The target was repeat 2 of Stf, the side tail fibre protein of bacteriophage lambda.

Its sequence: MATTVYKVLAQTGSSGSTGNGSATLTAVTNTNLYTVPSATSAILSTIIICNQASAAATYRIAIRPAGAAVATQHWIVYGATVAASDSTALTLGITLATTDVVTVYASAATMSFSLYGTELS

The site combined loops rich in small residues with neighbouring strands bearing two arginines and a tyrosine. Facing it was a 119-residue nanobody, numbered here sequentially rather than by an antibody scheme.

The starting binder: EVQLVESGGGVVQPGGSLRLSCAASGSLASFDAVYWYRQAAGIERELIATINDDGETYYVDSVKGRFTISRDNSENTMYLQMNSLRAEDTGLYYCAAYRLTPRSELYYWGQGTLVTVSS

Folding the sequences together gives this model.
């Protein structure tokens, strides 16, 4: 029987981060948002991207199997826009295995990423 | 092991210019991003400029338009051109480099170079 936990998997912004393997967001920098824990699978249900600036900004999202070095096939979003003072939500059903990594990029330090889903172990 | 060494700091009058250099002991091209930070007395170190391996840049509002970050991978050196300097720009300036490896996020820091803006 698998143990199922529904939760906020990770969050990152310019002032800090939470979640396994997450790092504080730095603009124009590929930043790890979430690493699937050992002996665990994860289902990503929703990613929310919030732009707190008065100007539009762009974001990228990569899924890196087992933390493989970033490569072109890893990008599931590459340069999408969030309008000033706005947010967008991606409703997903992305399934991940242990040690898989979600990596994000923001064009501005005023963006934040929140990841929701389920861990199964 | 990569080492970063800053140079070019000094004393300058308000309105003046300085160019900081950051020499890397290894290949600068291997980094995903490079940064300049500054630390004024009694204040936490703050990021002021970033340039990534695609040449994309970011500046905090307090330096935007006055400071320019650049890097020269053939010389393994990055620079910060500081124009229109103000008293509040006084502080220690650090370069830093970032590499995203398959298993970790690696940061490398310089020792800092002092910039003093005073009349």
């Amino acid at each position: 029987m698998a143990t199922t936990v529904y939760k906020v998997l990770a969050q990152t912004g310019s002032s800090g981060s939470t979640g396994n393997g997450s790092a504080t967001l730095t603009a124009v920098t590929n930043t790890n948002l979430y690493t699937v824990p050992s002996a665990t699978s994860a289902i990503l249900s929703t990613i929310i991207i919030c732009n707190q600036a008065s100007a539009a900004a762009t974001y990228r999202i990569a899924i890196r199997p087992a933390g493989a070095a970033v490569a072109t096939q890893h990008w599931i979003v590459y340069g999408a826009t969030v309008a000033a003072s706005d947010s967008t939500a991606l409703t997903l059903g992305i399934t991940l295995a242990t040690t898989d990594v979600v990596t994000v990029y923001a064009s501005a330090a005023t963006m934040s990423f929140s990841l929701y889903g389920t861990e199964l172990s | 092991e990569v080492q970063l060494v800053e140079s070019g700091g000094g004393v300058v009058q308000p309105g003046g210019s300085l160019r900081l250099s950051c020499a890397a002991s290894g290949s600068l091209a291997s980094f995903d991003a490079v940064y300049w930070y500054r630390q004024a007395a009694g204040i936490e170190r703050e990021l002021i400029a970033t340039i990534n391996d695609d040449g994309e840049t970011y500046y905090v509002d307090s330096v935007k338009g006055r400071f320019t970050i650049s890097r020269d991978n053939s010389e393994n050196t990055m620079y910060l051109q500081m124009n229109s300097l103000r008293a509040e720009d006084t502080g220690l300036y650090y370069c830093a480099a970032y590499r995203l490896t398959p298993r970790s996020e690696l940061y490398y820091w310089g020792q800092g170079t002092l910039v003093t803006v005073s009349s």

Every structure and change in binding we will discuss was computed, not measured.

## Trial 1: Y58L

We begin in CDR2, where Y58 rested against target A27, V28, A108 and A109. Swapping in leucine left a far weaker predicted binder. No reliable pose emerged, perhaps because leucine could not cover this patch as a broad ring did.

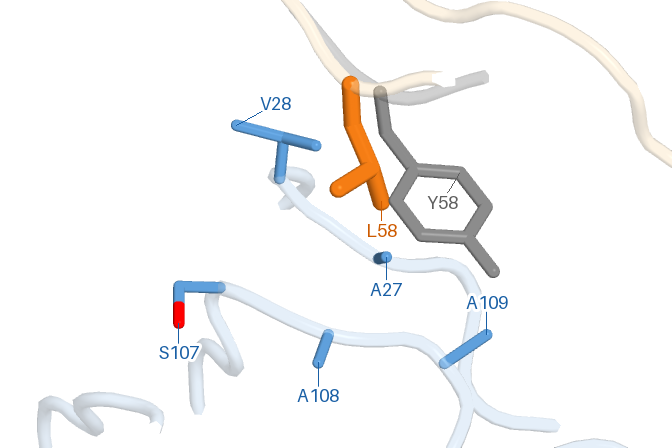
Y58L beside target A27, V28, A108 and A109, with the old side chain gray, the new one orange and target residues blue. These views use one predicted model apiece and draw its polar contacts as dashes; the text counts only contacts that most of the models share.

## Trial 2: P102G

In CDR3, P102 only grazed target R64 and G67. With glycine, the modelled interaction gained strength, making this the running best. G102 hydrogen-bonded through its backbone to R64, and binder R103 settled against target T99 and V101. Removing proline's constraint probably let the loop adjust.

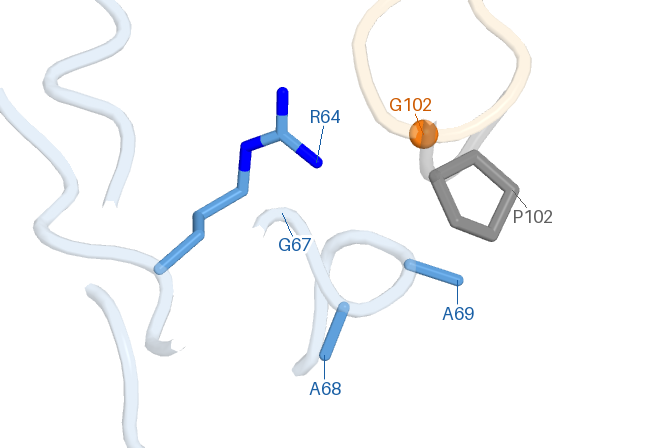
P102G near target R64 and G67.

## Trial 3: R103T

Next door, R103 lay against target T35, T99 and V101 and hydrogen-bonded to A66's backbone. The sequence containing R103T was predicted to bind about as tightly and was not kept. Threonine hardly reached the target, suggesting that arginine's contacts brought little net benefit.

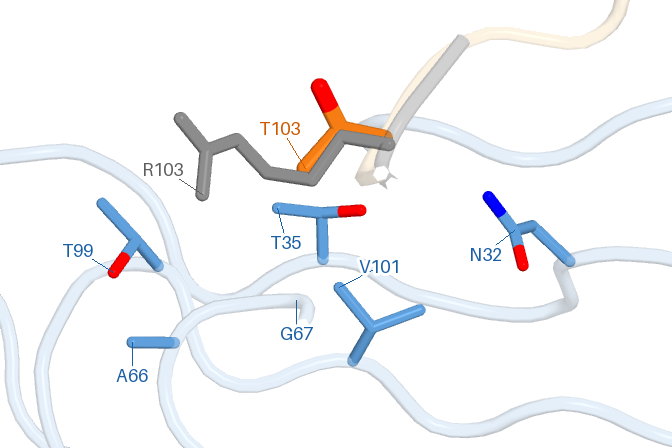
R103T with target T35, A66, T99 and V101.

## Trial 4: L100T

Also in CDR3, L100 brushed target N30, N32, R64, V70 and T103. The prediction placed L100T far below the running best. The variant had no dependable pose, so leucine may have filled space or shaped the loop in ways threonine could not.

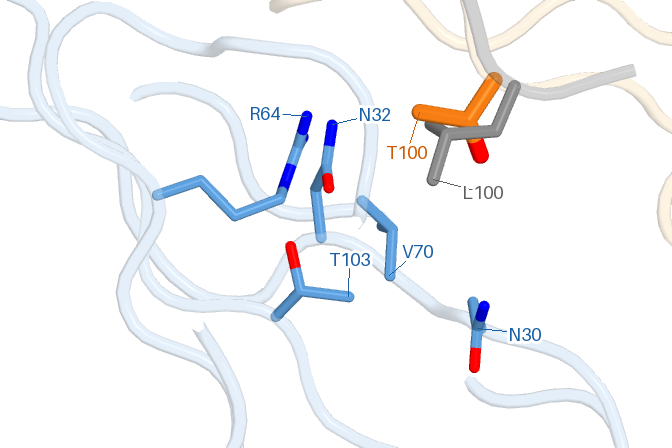
L100T among target N30, N32, R64 and V70.

## Trial 5: N52R and Y98N

CDR2's N52 hydrogen-bonded to target V28's backbone, while CDR3's Y98 leaned on target T29 and bonded to N30's backbone. Introducing arginine and asparagine, respectively, greatly weakened predicted binding. No convincing pose remained, and either mutation could have been responsible.

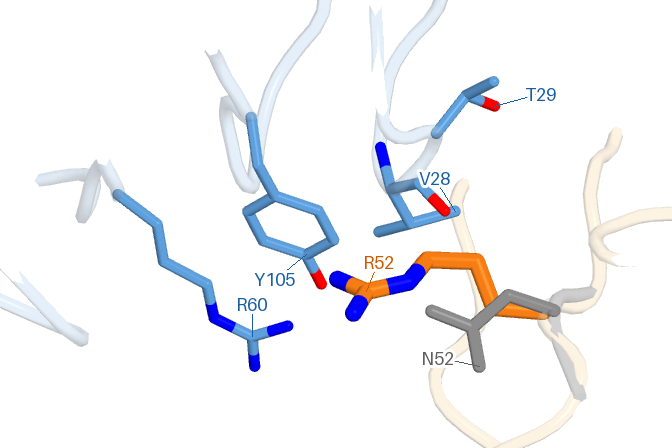
N52R, overlaid on the earlier pose, near target V28 and R60.

## Trial 6: Y35F

In CDR1, Y35 touched target T26 and hydrogen-bonded to T29. With phenylalanine, the computed interaction roughly kept its strength, and tyrosine stayed. The ring still met T26, so the hydroxyl appeared dispensable.

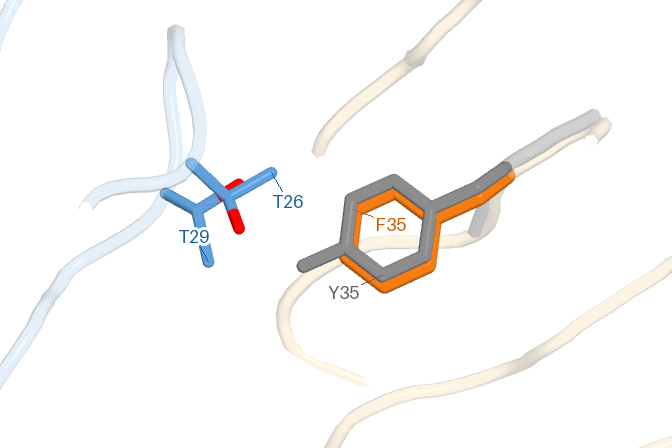
Y35F beside target T26 and T29.

## Trial 7: N52D

Now consider N52 alone, with its bond to target V28's backbone. The aspartate variant was predicted to bind with similar tightness and was set aside. D52 contacted V28 and hydrogen-bonded to target Y105, while binder E56 lost both those partners and its salt bridge to target R60. Gains and losses plausibly cancelled.

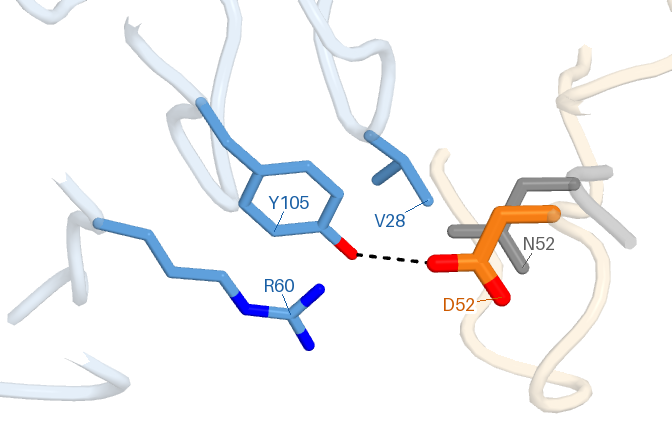
N52D with target V28, R60 and Y105.

## Trial 8: E105Y

The binder's E105, in CDR3, touched target A23 and N32 and hydrogen-bonded to N32's backbone. Modelling placed E105Y about level with the running best, which stood. Tyrosine retained only A23, but gains elsewhere may have compensated: binder A33 met target T29, and the backbones of binder G102 and R103 bonded to target N32 and T35.

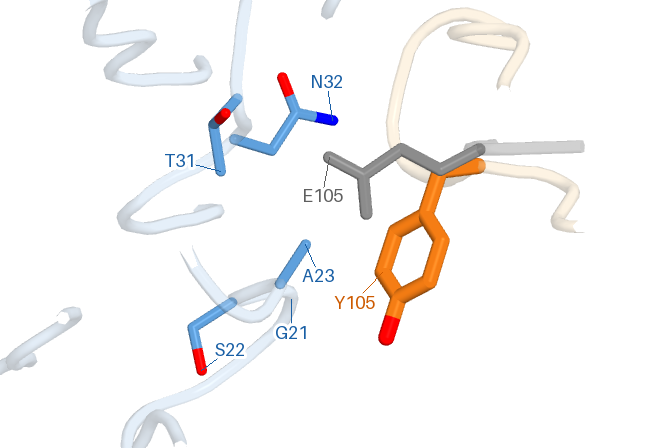
E105Y near target A23 and N32.

## Trial 9: Y58M

We return to Y58, spanning target A27, V28, A108 and A109. Substituting methionine gave a weaker predicted binder. It reached only A27 and V28, which, alongside the leucine result, suggested that the ring's breadth mattered.

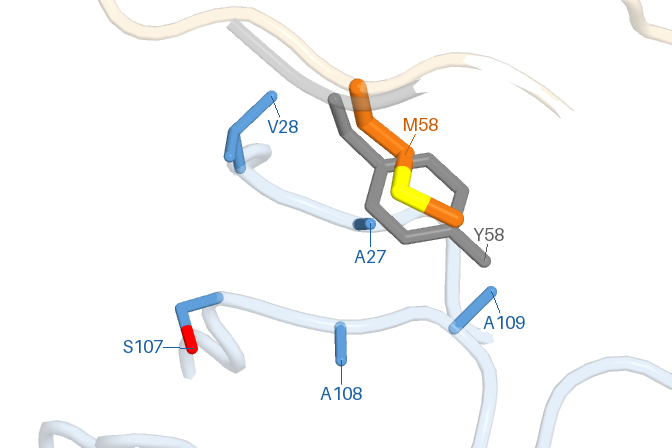
Y58M beside target A27, V28, A108 and A109.

## Trial 10: Y35Q and T50F

Y35 contacted target T26 and T29, while CDR2's T50 sat against target V28. With glutamine at 35 and phenylalanine at 50, the modelled interaction lost much of its strength. The binder could not be placed reliably. Losing one ring, crowding in another, or both might explain this.

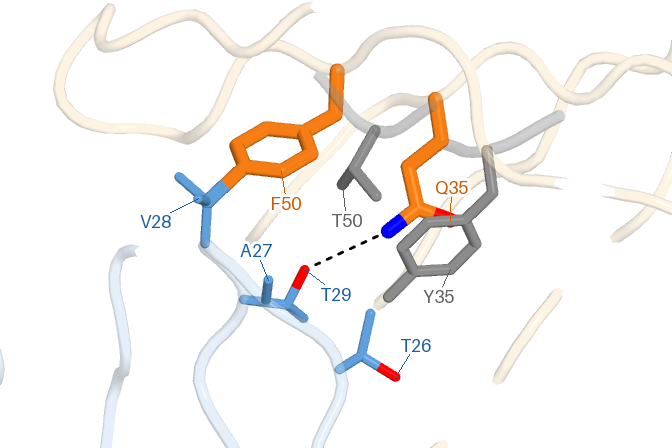
Y35Q and T50F with target T26 through T29.

## Trial 11: E105Q

Recall that E105 touched target A23 and bonded to N32's backbone. The sequence containing glutamine was predicted to bind more tightly and became the running best. Q105 hydrogen-bonded to the backbones of both target G21 and N32, probably helped by an amide that, unlike a carboxylate, can donate hydrogen bonds.

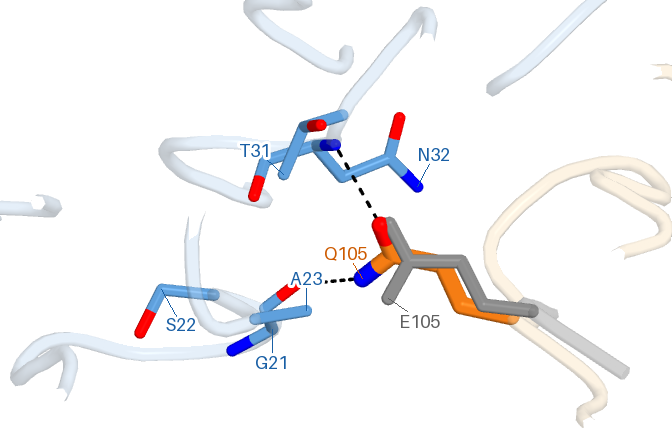
E105Q near target G21, A23 and N32.

## Trial 12: A33G

CDR1's A33 only skimmed target T29. The calculation put A33G below the running best. Glycine made no lasting contact; the missing methyl group or a looser backbone may have been the cost.

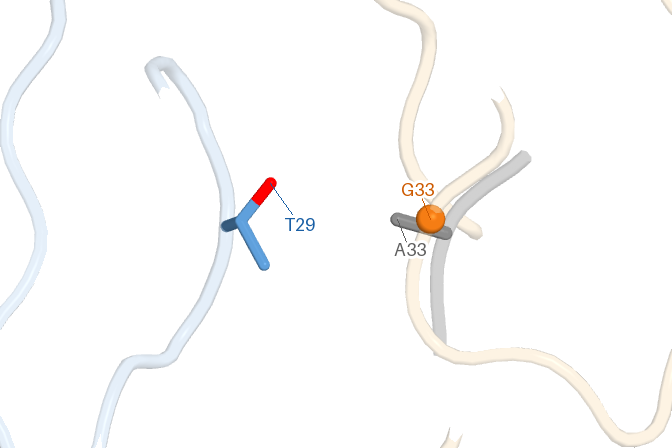
A33G beside target T29.

## Trial 13: Y98V

This time Y98, which lay on target T29 and bonded to N30's backbone, changed alone. Valine left a much weaker predicted binder. It scarcely reached T29 and lost the N30 bond, and binder Q105 released target G21, although binder A33 gained contact with T29. Valine presumably lacked the necessary reach.

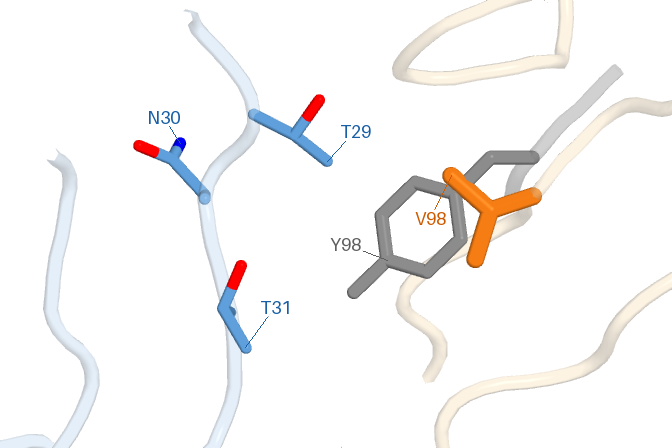
Y98V with target T29, N30 and T31.

## Trial 14: L100I

By now, L100 rested on target N30. With its isomer isoleucine, the computed interaction weakened sharply. Yet I100 still met N30, and the binder even gained contacts elsewhere, so the contacts did not explain this. Both isoleucine and threonine branch next to the backbone, which this loop may tolerate poorly.

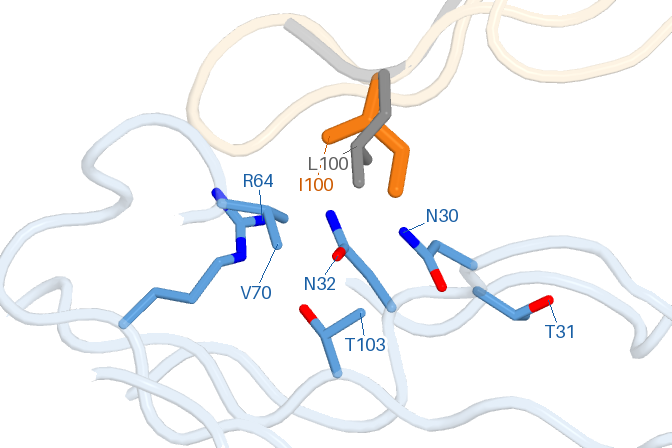
L100I among target N30, N32, R64 and V70.

## Trial 15: N52Q and Q105L

Both original amides bonded to target backbone, N52 at V28 and Q105 at G21 and N32. The sequence containing N52Q and Q105L was predicted to bind far more loosely. No trustworthy pose formed, and the effects of extra length at 52 and lost polarity at 105 could not be separated.

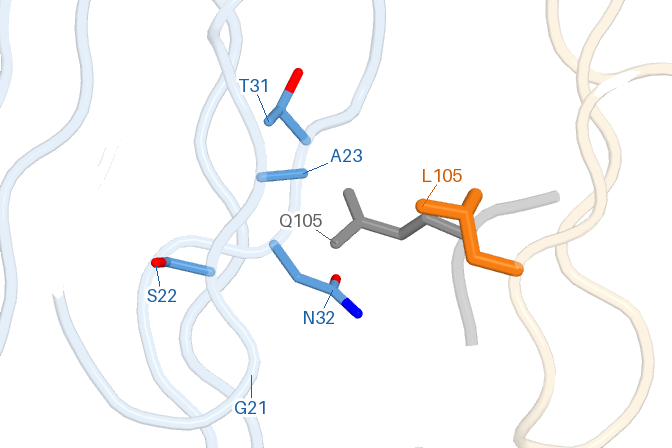
Q105L, overlaid on the earlier pose, near target G21 and N32.

## Trial 16: Q105R

Here arginine replaced the glutamine bridging target G21 and N32. The prediction put Q105R well below the running best, a large drop. R105 touched only A23. It may have suffered by losing the hydrogen bonds without the compensating contacts seen with tyrosine.

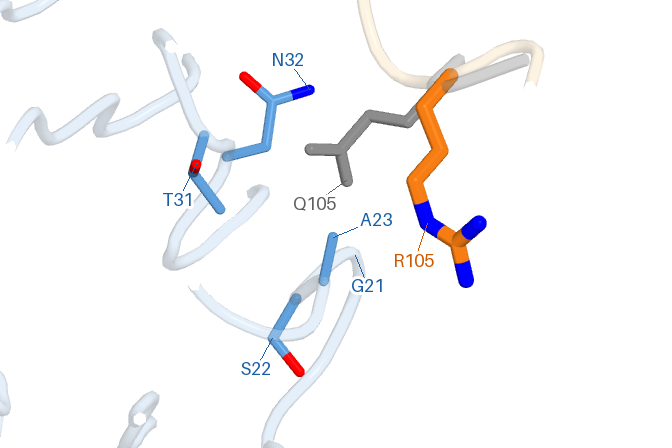
Q105R near target G21, A23 and N32.

## Trial 17: Y98L and Y107Q

Two CDR3 tyrosines changed: Y98, contacting target T29 and N30, and Y107, grazing target A23 and T24. Swapping in leucine and glutamine left a far weaker predicted binder. L98 made only glancing contact, and Q107 nothing steady. Despite some new packing, binder E56, L100 and R103 lost target R60, N30 and T35, respectively. Losing Y98 might have sufficed, but neither mutation was tested alone.

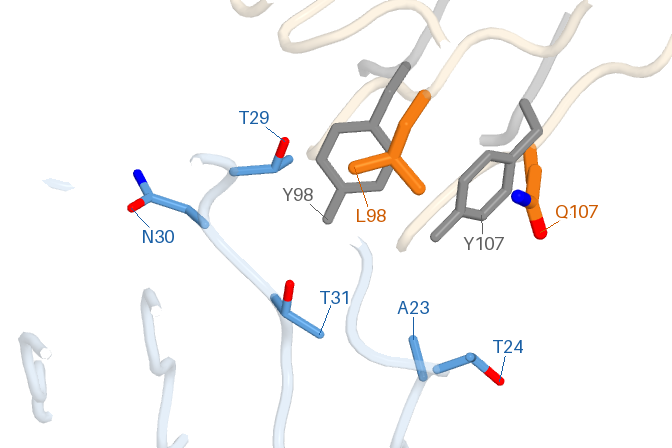
Y98L and Y107Q with target A23, T24, T29 and N30.

## Trial 18: T50S and T101V

T50 sat against target V28, whereas CDR3's T101 had no consistent target contact. With serine at 50 and valine at 101, the modelled interaction gained strength, and both were kept. S50 lightly brushed target T26 through V28, and binder V101 still made no steady contact. The contacts did not explain the gain, and neither mutation could be credited alone.

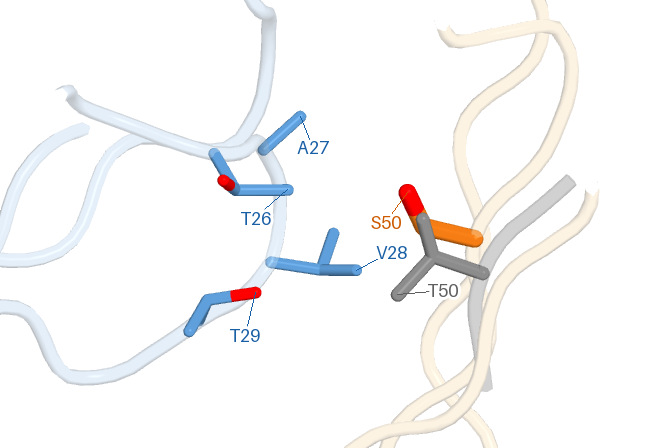
T50S beside target T26 through T29.

## What the target wanted

The best design overall carried T50S, T101V, P102G and E105Q. It was predicted to bind far better than the start, with a confidently modelled interface.

Its sequence: EVQLVESGGGVVQPGGSLRLSCAASGSLASFDAVYWYRQAAGIERELIASINDDGETYYVDSVKGRFTISRDNSENTMYLQMNSLRAEDTGLYYCAAYRLVGRSQLYYWGQGTLVTVSS

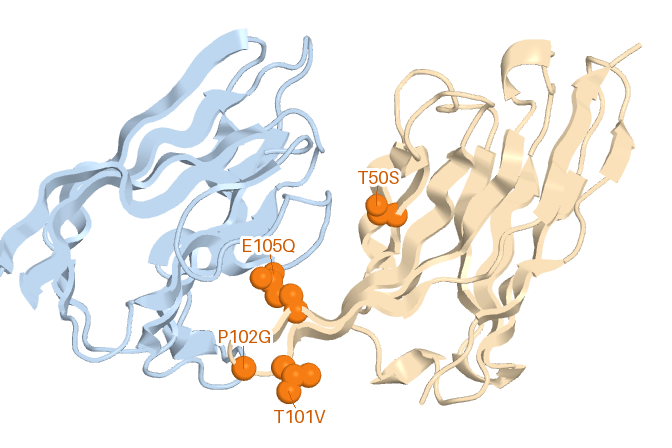
The final complex, with the target pale blue, the binder pale orange and side chains differing from the start as orange spheres.

So what should we take away? The predictions favored two binder tyrosines: Y58 across target A27, V28, A108 and A109, and Y98 reaching target T29 and N30. They also favored leucine at binder position 100, alanine over glycine at 33, glycine over proline at 102, and serine at 50 paired with valine at 101. At 105 they preferred glutamine, whose bond to target N32 persisted in the final design, though its bond to G21 did not.

The binder's Y35 hydroxyl and R103 side chain appeared negotiable, as did aspartate at 52. The changes to avoid, by these predictions, were non-aromatic replacements at 58 or 98, branching next to the backbone at 100, and arginine at 105.